# Fitting a minibinder to a DUF6057 family protein

A tyrosine sits on a helix of our target, its broad ring and polar hydroxyl set among alanines, threonines and leucines. The target is a DUF6057 family protein from Parabacteroides, and we approach it with a helical minibinder of 76 residues.

Here is the target: MEENPLNKAALDYTIGTLLLSKDLPAIKTFVERFSGTEVLPALPEPLQQAVISYAEHDPEYCRKYGVTDKVLSEFSIFKQRVLGLRHARQNVATGIADYQPTFWYYLILSK

And here is the starting binder: SENLTPEEDEAQEEDAKEKIEFYAPRVKKRSIEELEKTKKGAKVLSEEFKDNRKMRRMFRFFLELLDKIIEEKKAQ

Here is the predicted structure of the unmutated complex.
């Protein structure tokens, strides 16, 4: 029985903390628990990007948990660019600099 | 496979602390009242992750950051 409604500020900081951790299993647990509830009726874009990261090959799962077709399409473009850069032996960080605001950039290029 | 030496464990602690300190400028912009509400919510949310060592570390440092900033604001 869930009796503890979460306030928005605490939820926002928790989402940020999860993303900073890069702990994809913990993010998965959180999304499955809270997505579509009153406190998280829609996923913010960085969280959508994280869902794709742990469920890359399951677009039906991604859509179920609120990842938009726009973000799914952007991920396909992102992946193709990274693969192309690596195939051409070009610097990935420079070649995807326009993705700096995304969780995908952070996941790939941060330690 | 997760048996850490004391040195590896300390490095993971420091990594979590450094990541959480990234939030300090954002936390400092909030009022004491807002931070107290956030602290209550974070304590509740931390229970969802009590069996996850990495997330326990992150929440511990986040709660410590909140307490630190609240105390600093009260001293102003």
């Amino acid at each position: 029985m869930e009796e503890n409604p979460l306030n928005k500020a605490a939820l926002d900081y928790t989402i940020g903390t999860l993303l900073l951790s890069k702990d994809l299993p913990a993010i998965k647990t959180f999304v499955e628990r809270f997505s579509g509830t009153e406190v998280l009726p829609a996923l913010p874009e960085p969280l959508q990007q994280a869902v794709i990261s742990y469920a890359e090959h399951d677009p039906e799962y991604c859509r179920k948990y609120g990842v938009t077709d726009k973000v799914l399409s952007e991920f396909s473009i992102f992946k193709q660019r990274v693969l192309g850069l690596r195939h051409a032996r070009q610097n990935v960080a420079t070649g995807i600099a326009d993705y700096q605001p995304t969780f995908w950039y952070y996941l790939i290029l941060s330690k | 496979s997760e048996n850490l030496t004391p040195e590896e464990d300390e490095a993971q602690e420091e990594d979590a602390k450094e990541k959480i300190e990234f939030y300090a400028p954002r936390v400092k912009k909030r009022s004491i009242e807002e931070l107290e509400k956030t602290k209550k919510g974070a304590k509740v949310l931390s229970e969802e992750f009590k069996d996850n060592r990495k997330m326990r570390r992150m929440f511990r440092f986040f709660l410590e950051l909140l307490d630190k900033i609240i105390e600093e604001k009260k001293a102003q």

Every structure and binding effect we discuss is computed, not measured. Each candidate carries mutations to the best binder so far, which we call the reference, and is compared with it.

## 1. Phenylalanine 59 to valine

We begin by changing phenylalanine 59 to valine in the binder's third helix, and predicted affinity is lower. A small branched side chain replaces an aromatic ring, but neither binder can be placed reliably on the target, so contacts cannot explain the loss.

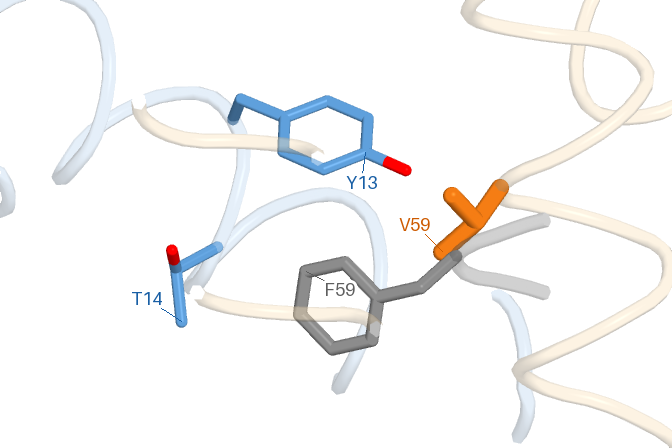
Phenylalanine 59 to valine, with the old side chain in gray, the new one in orange, and target Tyr13 and Thr14 in blue. In every panel, a dashed line is a polar contact in that particular model; some don't hold up in repeat predictions, and the text doesn't count them.

## 2. Tyrosine 23 to asparagine, phenylalanine 49 to leucine

This candidate pairs tyrosine 23 to asparagine, in the first helix, with phenylalanine 49 to leucine, in a loop. The modelled interaction gets weaker. Both mutations remove aromatic surface, though without a dependable complex we cannot say which matters.

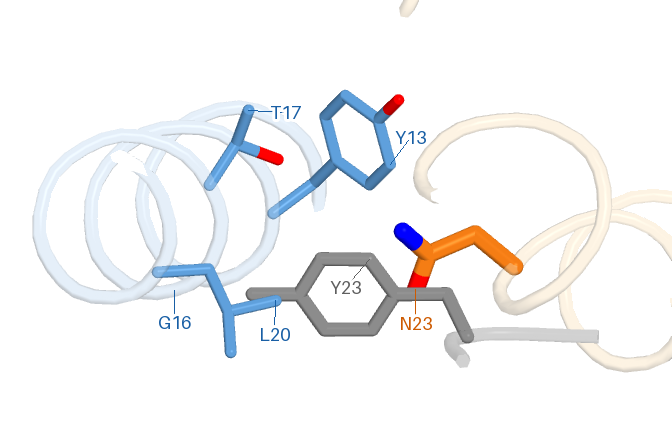
Tyrosine 23 to asparagine, with target Tyr13, Gly16, Thr17 and Leu20.

## 3. Tyrosine 23 to valine, lysine 37 to arginine

Now we take tyrosine 23 to valine and, in the second helix, lysine 37 to arginine. Predicted affinity is lower. Arginine preserves the charge, which makes the lost ring the likelier cause, but the placement is still uncertain. The starting binder remains our reference.

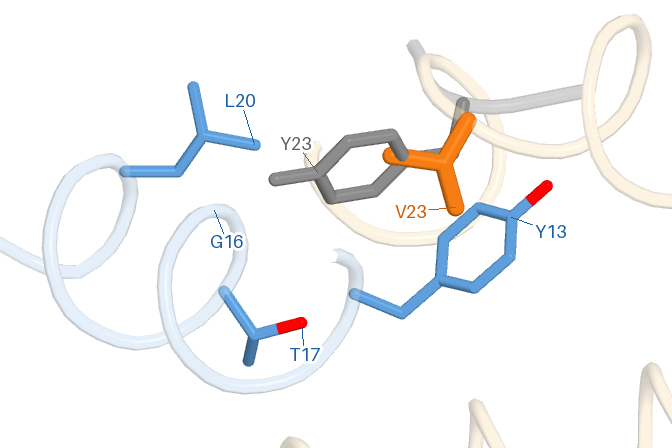
Tyrosine 23 to valine, with target Tyr13, Gly16, Thr17 and Leu20.

## 4. Phenylalanine 22 to leucine

With phenylalanine 22 to leucine, in the first helix, the modelled interaction gets much stronger. The binder now takes a well-defined position, yet Leu22 only grazes target Leu20. So light a contact hardly explains the gain; perhaps the bulkier ring hinders docking. This candidate becomes the reference.

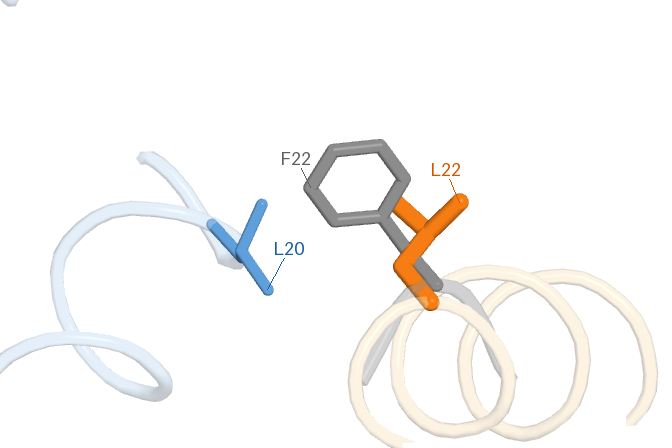
Phenylalanine 22 to leucine, with target Leu20.

## 5. Isoleucine 20 to phenylalanine

In the same helix we change isoleucine 20 to phenylalanine, and predicted affinity is lower. Where isoleucine brushes target Thr17, the ring lies against target Tyr13. Binder Thr38 and Phe49 gain contacts, but binder Val27 leaves that tyrosine, and binder Lys19 and Tyr23 lose hydrogen bonds to the target backbone at Leu20 and Thr17. The ring seems to displace better interactions than it brings.

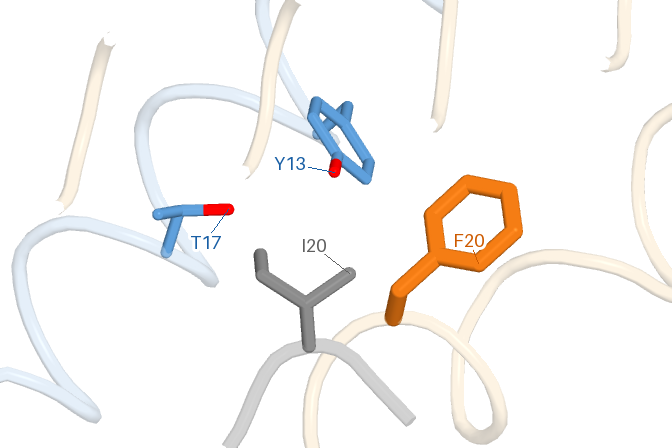
Isoleucine 20 to phenylalanine, with target Tyr13 and Thr17.

## 6. Phenylalanine 59 to leucine

Changing phenylalanine 59 to leucine makes the modelled interaction much weaker. In the reference, the ring rests on target Thr14; with leucine, the binder has no reliable placement. Hydrophobicity alone is apparently insufficient here, and the ring's size or flat face may matter.

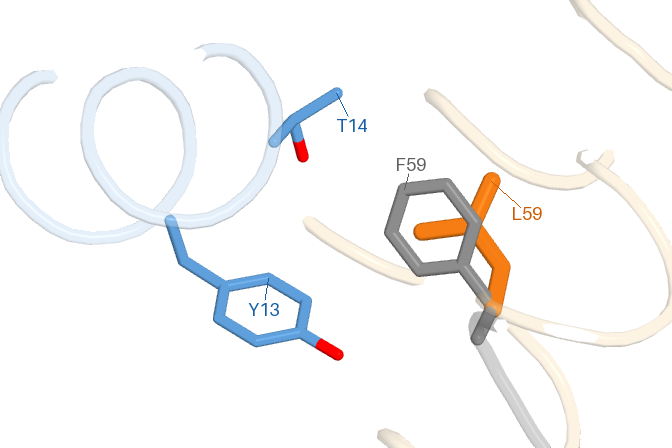
Phenylalanine 59 to leucine, with target Tyr13 and Thr14.

## 7. Glycine 41 to serine

Next comes glycine 41 to serine, in the second helix, and predicted affinity is far lower. Glycine skims target Pro5, Leu6 and Ala10. Serine presses on target Leu6 and hydrogen-bonds to the backbone of target Asn7, while binder Ile20 and Thr38 also gain contacts. However, binder Lys19 and Tyr23 lose hydrogen bonds to the target backbone, and Tyr23 comes off target Leu20. Even a small side chain here may tilt the binder.

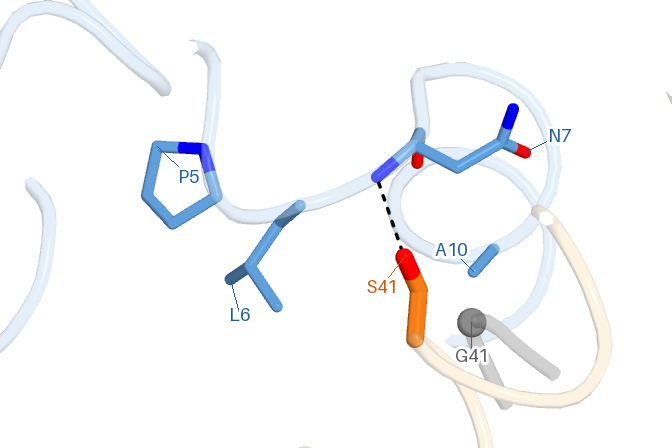
Glycine 41 to serine, with target Pro5, Leu6, Asn7 and Ala10.

## 8. Alanine 42 to leucine, phenylalanine 59 to histidine

We combine alanine 42 to leucine, in the second helix, with phenylalanine 59 to histidine. The modelled interaction gets weaker. Leucine keeps alanine's faint contact with target Ala10 and just reaches target Thr14, while histidine replaces packing on that threonine with a hydrogen bond. Binder Thr38 gains target Ala10, and binder Glu48 loses target Phe34. The new bond may not repay burying a polar ring, though either mutation could be responsible.

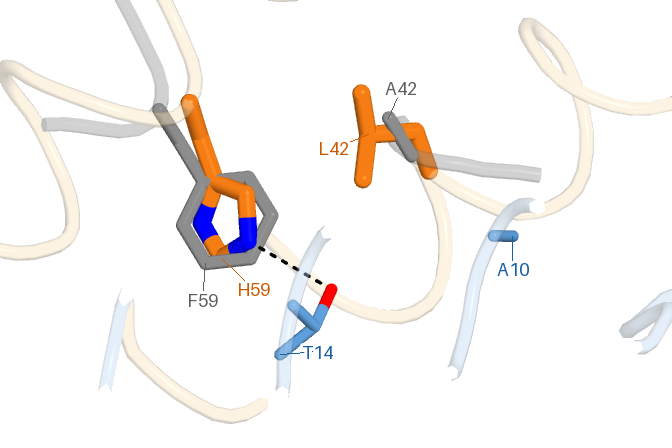
Phenylalanine 59 to histidine and alanine 42 to leucine, with target Ala10 and Thr14.

## 9. Threonine 38 to methionine

For threonine 38 to methionine, also in the second helix, predicted affinity is lower. Threonine sits against target Tyr13; methionine keeps that contact and adds target Ala9. The contacts don't explain the loss, although restraining a long, flexible side chain can be costly.

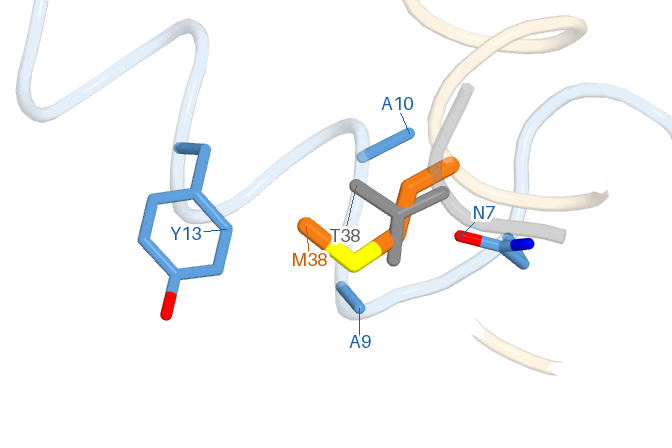
Threonine 38 to methionine, with target Asn7, Ala9, Ala10 and Tyr13.

## 10. Arginine 26 to alanine

Back in the first helix, we change arginine 26 to alanine, and the modelled interaction weakens. Both residues make only glancing contact with target Tyr13, so the cause is unclear. Simply removing this long, positive side chain does not help.

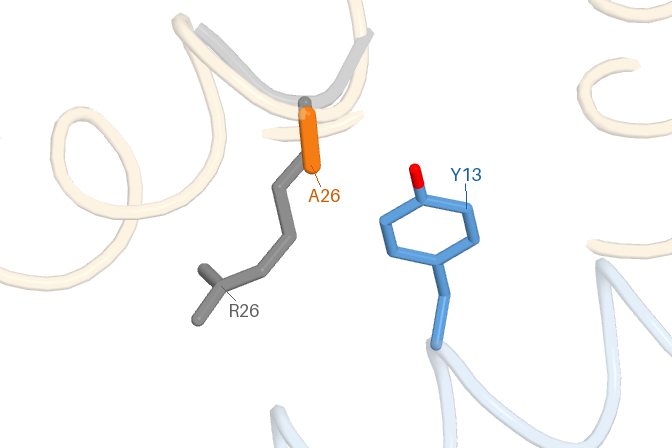
Arginine 26 to alanine, with target Tyr13.

## 11. Lysine 19 to glutamine, methionine 58 to histidine

Lysine 19 to glutamine and methionine 58 to histidine together give far lower predicted affinity. In the reference, the first-helix lysine lies along target Leu20 and hydrogen-bonds to its backbone, while the third-helix methionine covers target Thr17, Leu20 and Ser21. The candidate has no dependable docking position. Both mutations alter the same patch, and we cannot separate their effects.

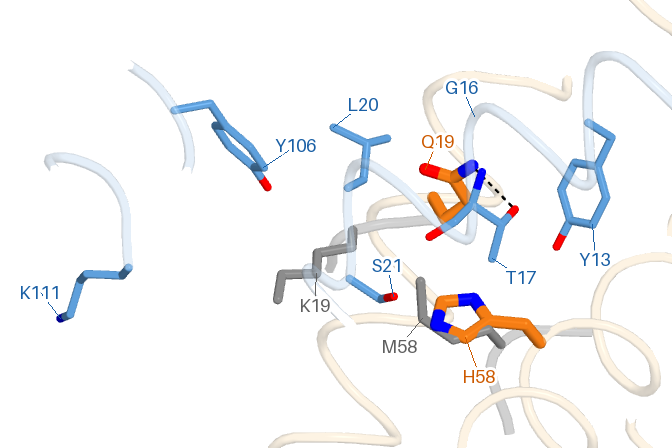
Lysine 19 to glutamine and methionine 58 to histidine, with target residues including Thr17, Leu20, Ser21 and Tyr106.

## 12. Lysine 19 to tryptophan, methionine 55 to glutamine

Here we change lysine 19 to tryptophan and, in the third helix, methionine 55 to glutamine. The modelled interaction gets much weaker, and the placement becomes uncertain. Methionine nestles against target Thr17 and Leu18, where a polar amide may fit poorly, but losing lysine's hold on target Leu20 could be enough.

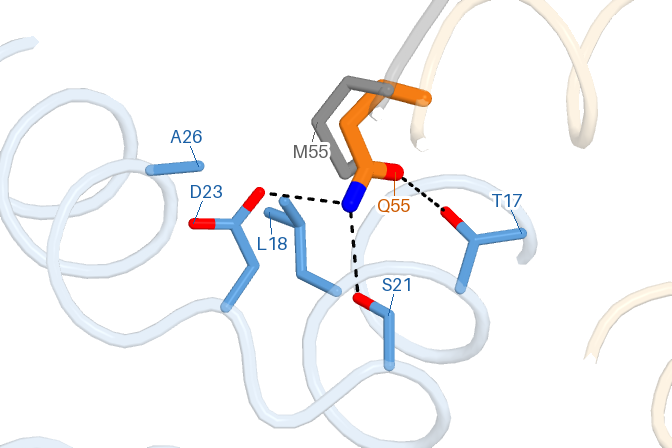
Methionine 55 to glutamine, with target Thr17, Leu18, Ser21, Asp23 and Ala26.

## 13. Phenylalanine 49 to tyrosine, phenylalanine 59 to leucine

With phenylalanine 49 to tyrosine and phenylalanine 59 to leucine, predicted affinity is much lower. The reference sets Phe49 against target Leu18 and Phe30, and Phe59 against target Thr14; the candidate yields no trustworthy complex. Leucine at 59 does this alone in candidate 6, so we learn little about the added hydroxyl.

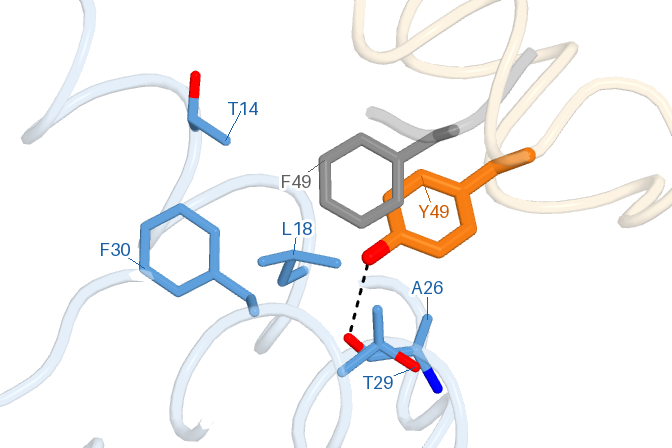
Phenylalanine 49 to tyrosine, with target Thr14, Leu18, Ala26, Thr29 and Phe30.

## 14. Lysine 19 to alanine

Now we change lysine 19 to alanine, and the modelled interaction gets far weaker, with no settled placement. This time the lysine's role is isolated. Its long chain and terminal amine probably suit target Leu20, offering both packing and a backbone hydrogen bond. Its loss could also account for candidates 11 and 12.

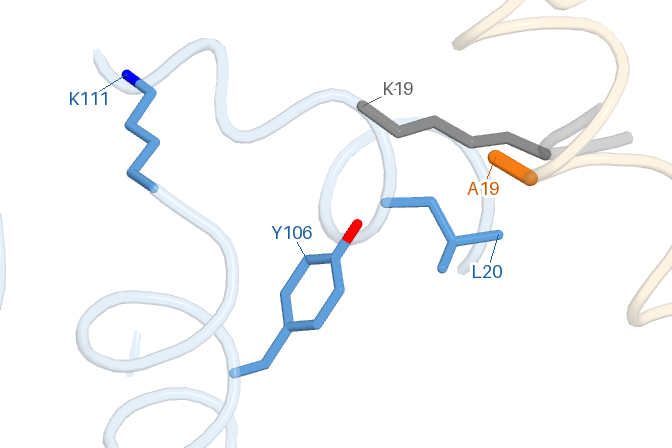
Lysine 19 to alanine, with target Leu20, Tyr106 and Lys111.

## 15. Arginine 26 to glutamate

We change arginine 26 to glutamate, and predicted affinity is higher. A marginal contact with target Tyr13 becomes a hydrogen bond, and a carboxylate is a natural acceptor for a tyrosine hydroxyl. Since alanine here does worse, the gain likely comes from what glutamate adds. This is our new reference.

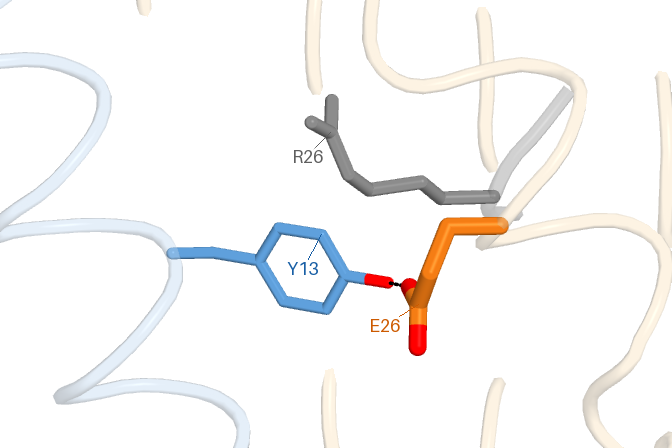
Arginine 26 to glutamate, with target Tyr13.

## 16. Asparagine 52 to lysine, methionine 55 to leucine

Asparagine 52 to lysine, in the loop before the third helix, comes with methionine 55 to leucine. The modelled interaction gets stronger. Lysine turns a hydrogen bond with target Asp23 into a salt bridge and also lies against target Ala26. Leucine keeps target Thr17 and Leu18 and adds target Ser21 and Asp23, while binder Phe59 gains target Thr17.

In exchange, binder Lys19 and Lys54 lose hydrogen bonds to the target backbone, and binder Glu48 loses packing against target Arg33. Charge pairing and broader packing plausibly outweigh this, though neither mutation can claim sole credit. We carry both forward.

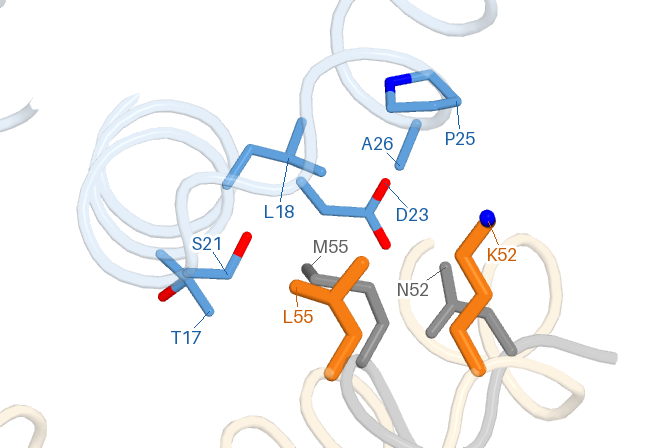
Methionine 55 to leucine and asparagine 52 to lysine, with target residues including Thr17, Leu18, Ser21, Asp23 and Ala26.

## 17. Isoleucine 20 to phenylalanine, glutamate 48 to phenylalanine

Pairing isoleucine 20 to phenylalanine with glutamate 48 to phenylalanine gives far lower predicted affinity. The loop glutamate forms a salt bridge with target Arg33, which phenylalanine cannot make, and the binder no longer docks convincingly. The ring at position 20, near target Thr17, is already unfavorable in candidate 5, so both mutations may contribute.

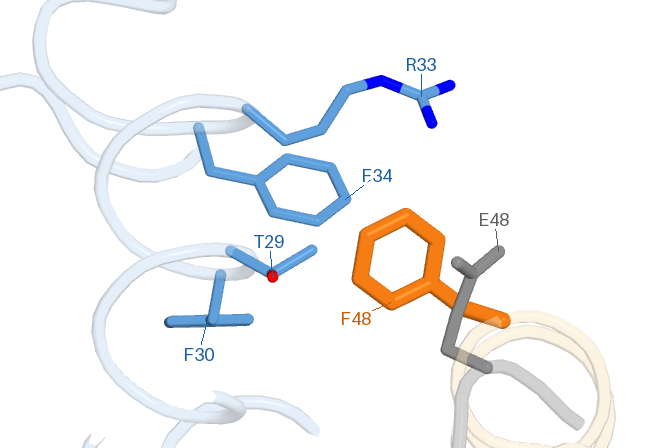
Glutamate 48 to phenylalanine, with target Thr29, Phe30, Arg33 and Phe34.

## 18. Isoleucine 20 to leucine, arginine 30 to glutamine

We take isoleucine 20 to leucine and, in the loop after the first helix, arginine 30 to glutamine. The modelled interaction gets much weaker. Leucine settles against target Tyr13, while glutamine gives up arginine's hydrogen bond to that tyrosine and merely brushes target Asn7 and Ala9.

The binder shifts, gaining contacts with target Asn7 and Ser21, but its Tyr23 loses hydrogen bonds to target Tyr13 and Thr17. Whichever mutation drives it, this resembles the trade in candidates 5 and 7.

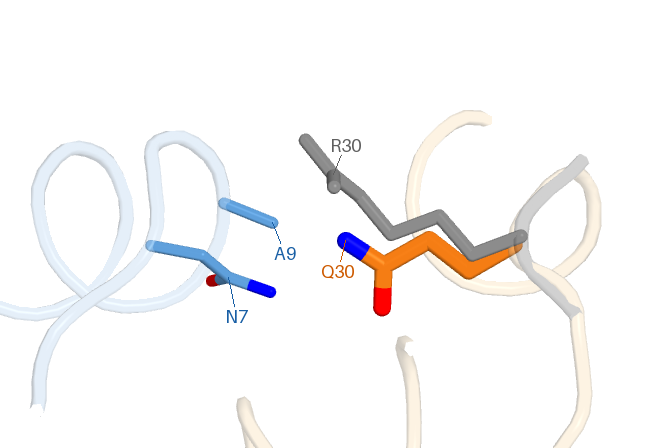
Arginine 30 to glutamine, with the old binder laid onto the new pose beside target Asn7 and Ala9.

## 19. Glutamate 48 to aspartate, leucine 63 to phenylalanine

With glutamate 48 to aspartate and, in the third helix, leucine 63 to phenylalanine, predicted affinity is higher. Aspartate retains the salt bridge to target Arg33, and neither residue at 63 makes lasting contact with the target. The contacts leave the gain unexplained; a less flexible acid or better packing within the binder are possibilities. We keep both mutations.

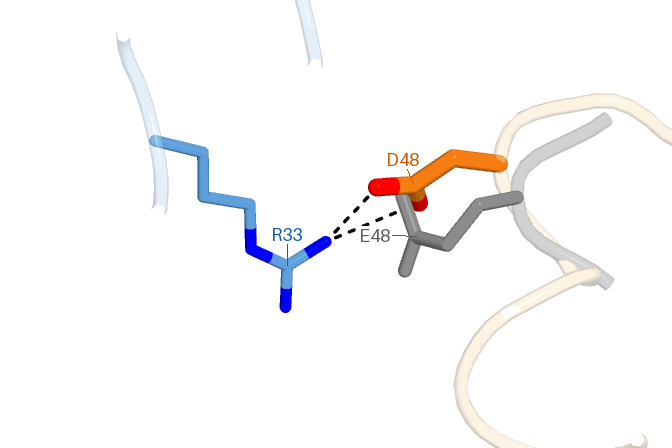
Glutamate 48 to aspartate, with target Arg33.

## What this target wants from a binder

Candidate 19 is our best design, with a confidently modelled interface and far higher predicted affinity than the start. It carries Leu22, Glu26, Asp48, Lys52, Leu55 and Phe63.

Here is its sequence: SENLTPEEDEAQEEDAKEKIELYAPEVKKRSIEELEKTKKGAKVLSEDFKDKRKLRRMFRFFFELLDKIIEEKKAQ

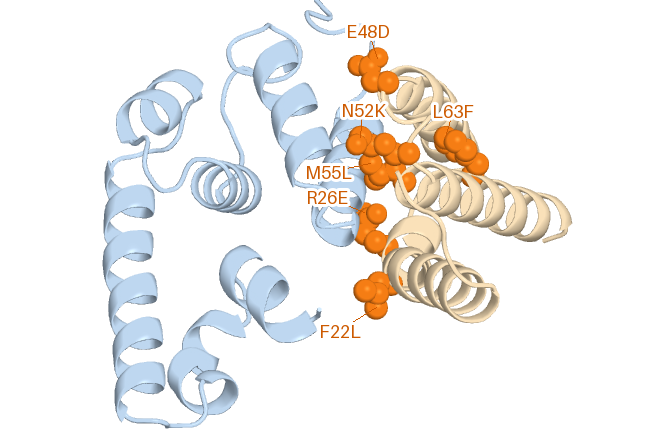
The final complex, with the target in pale blue, the binder in pale orange, and side chains that differ from the start as orange spheres.

The predictions favor surrounding the tyrosine we began with, target Tyr13. Binder Tyr23, Val27, Thr38 and Phe62 enclose it, and an acid at binder position 26 adds a hydrogen bond. Binder Tyr23 also hydrogen-bonds to the target helix, while the long binder Lys19 spans target Leu20 and Tyr106. Nearby, at binder position 22, leucine is strongly preferred to phenylalanine.

Across the rest of the site, they favor a nonpolar center with complementary charges at the edge. Binder Leu45 and Phe49 meet a surface that includes target Leu11, Leu18, Phe30 and Phe34. Binder Leu55 and Met58 cover target Thr17, and binder position 59 does best with phenylalanine over target Thr14. In the binder's loop, an acid at 48 faces target Arg33 and a lysine at 52 faces target Asp23, although both positions are tested only in paired mutations.

The predictions disfavor replacing binder Lys19 or Phe59, or adding bulk at binder Ile20, Thr38 or Gly41. They also disfavor new contacts near target Asn7 when these come at the cost of binder Tyr23's hydrogen bonds to the target helix.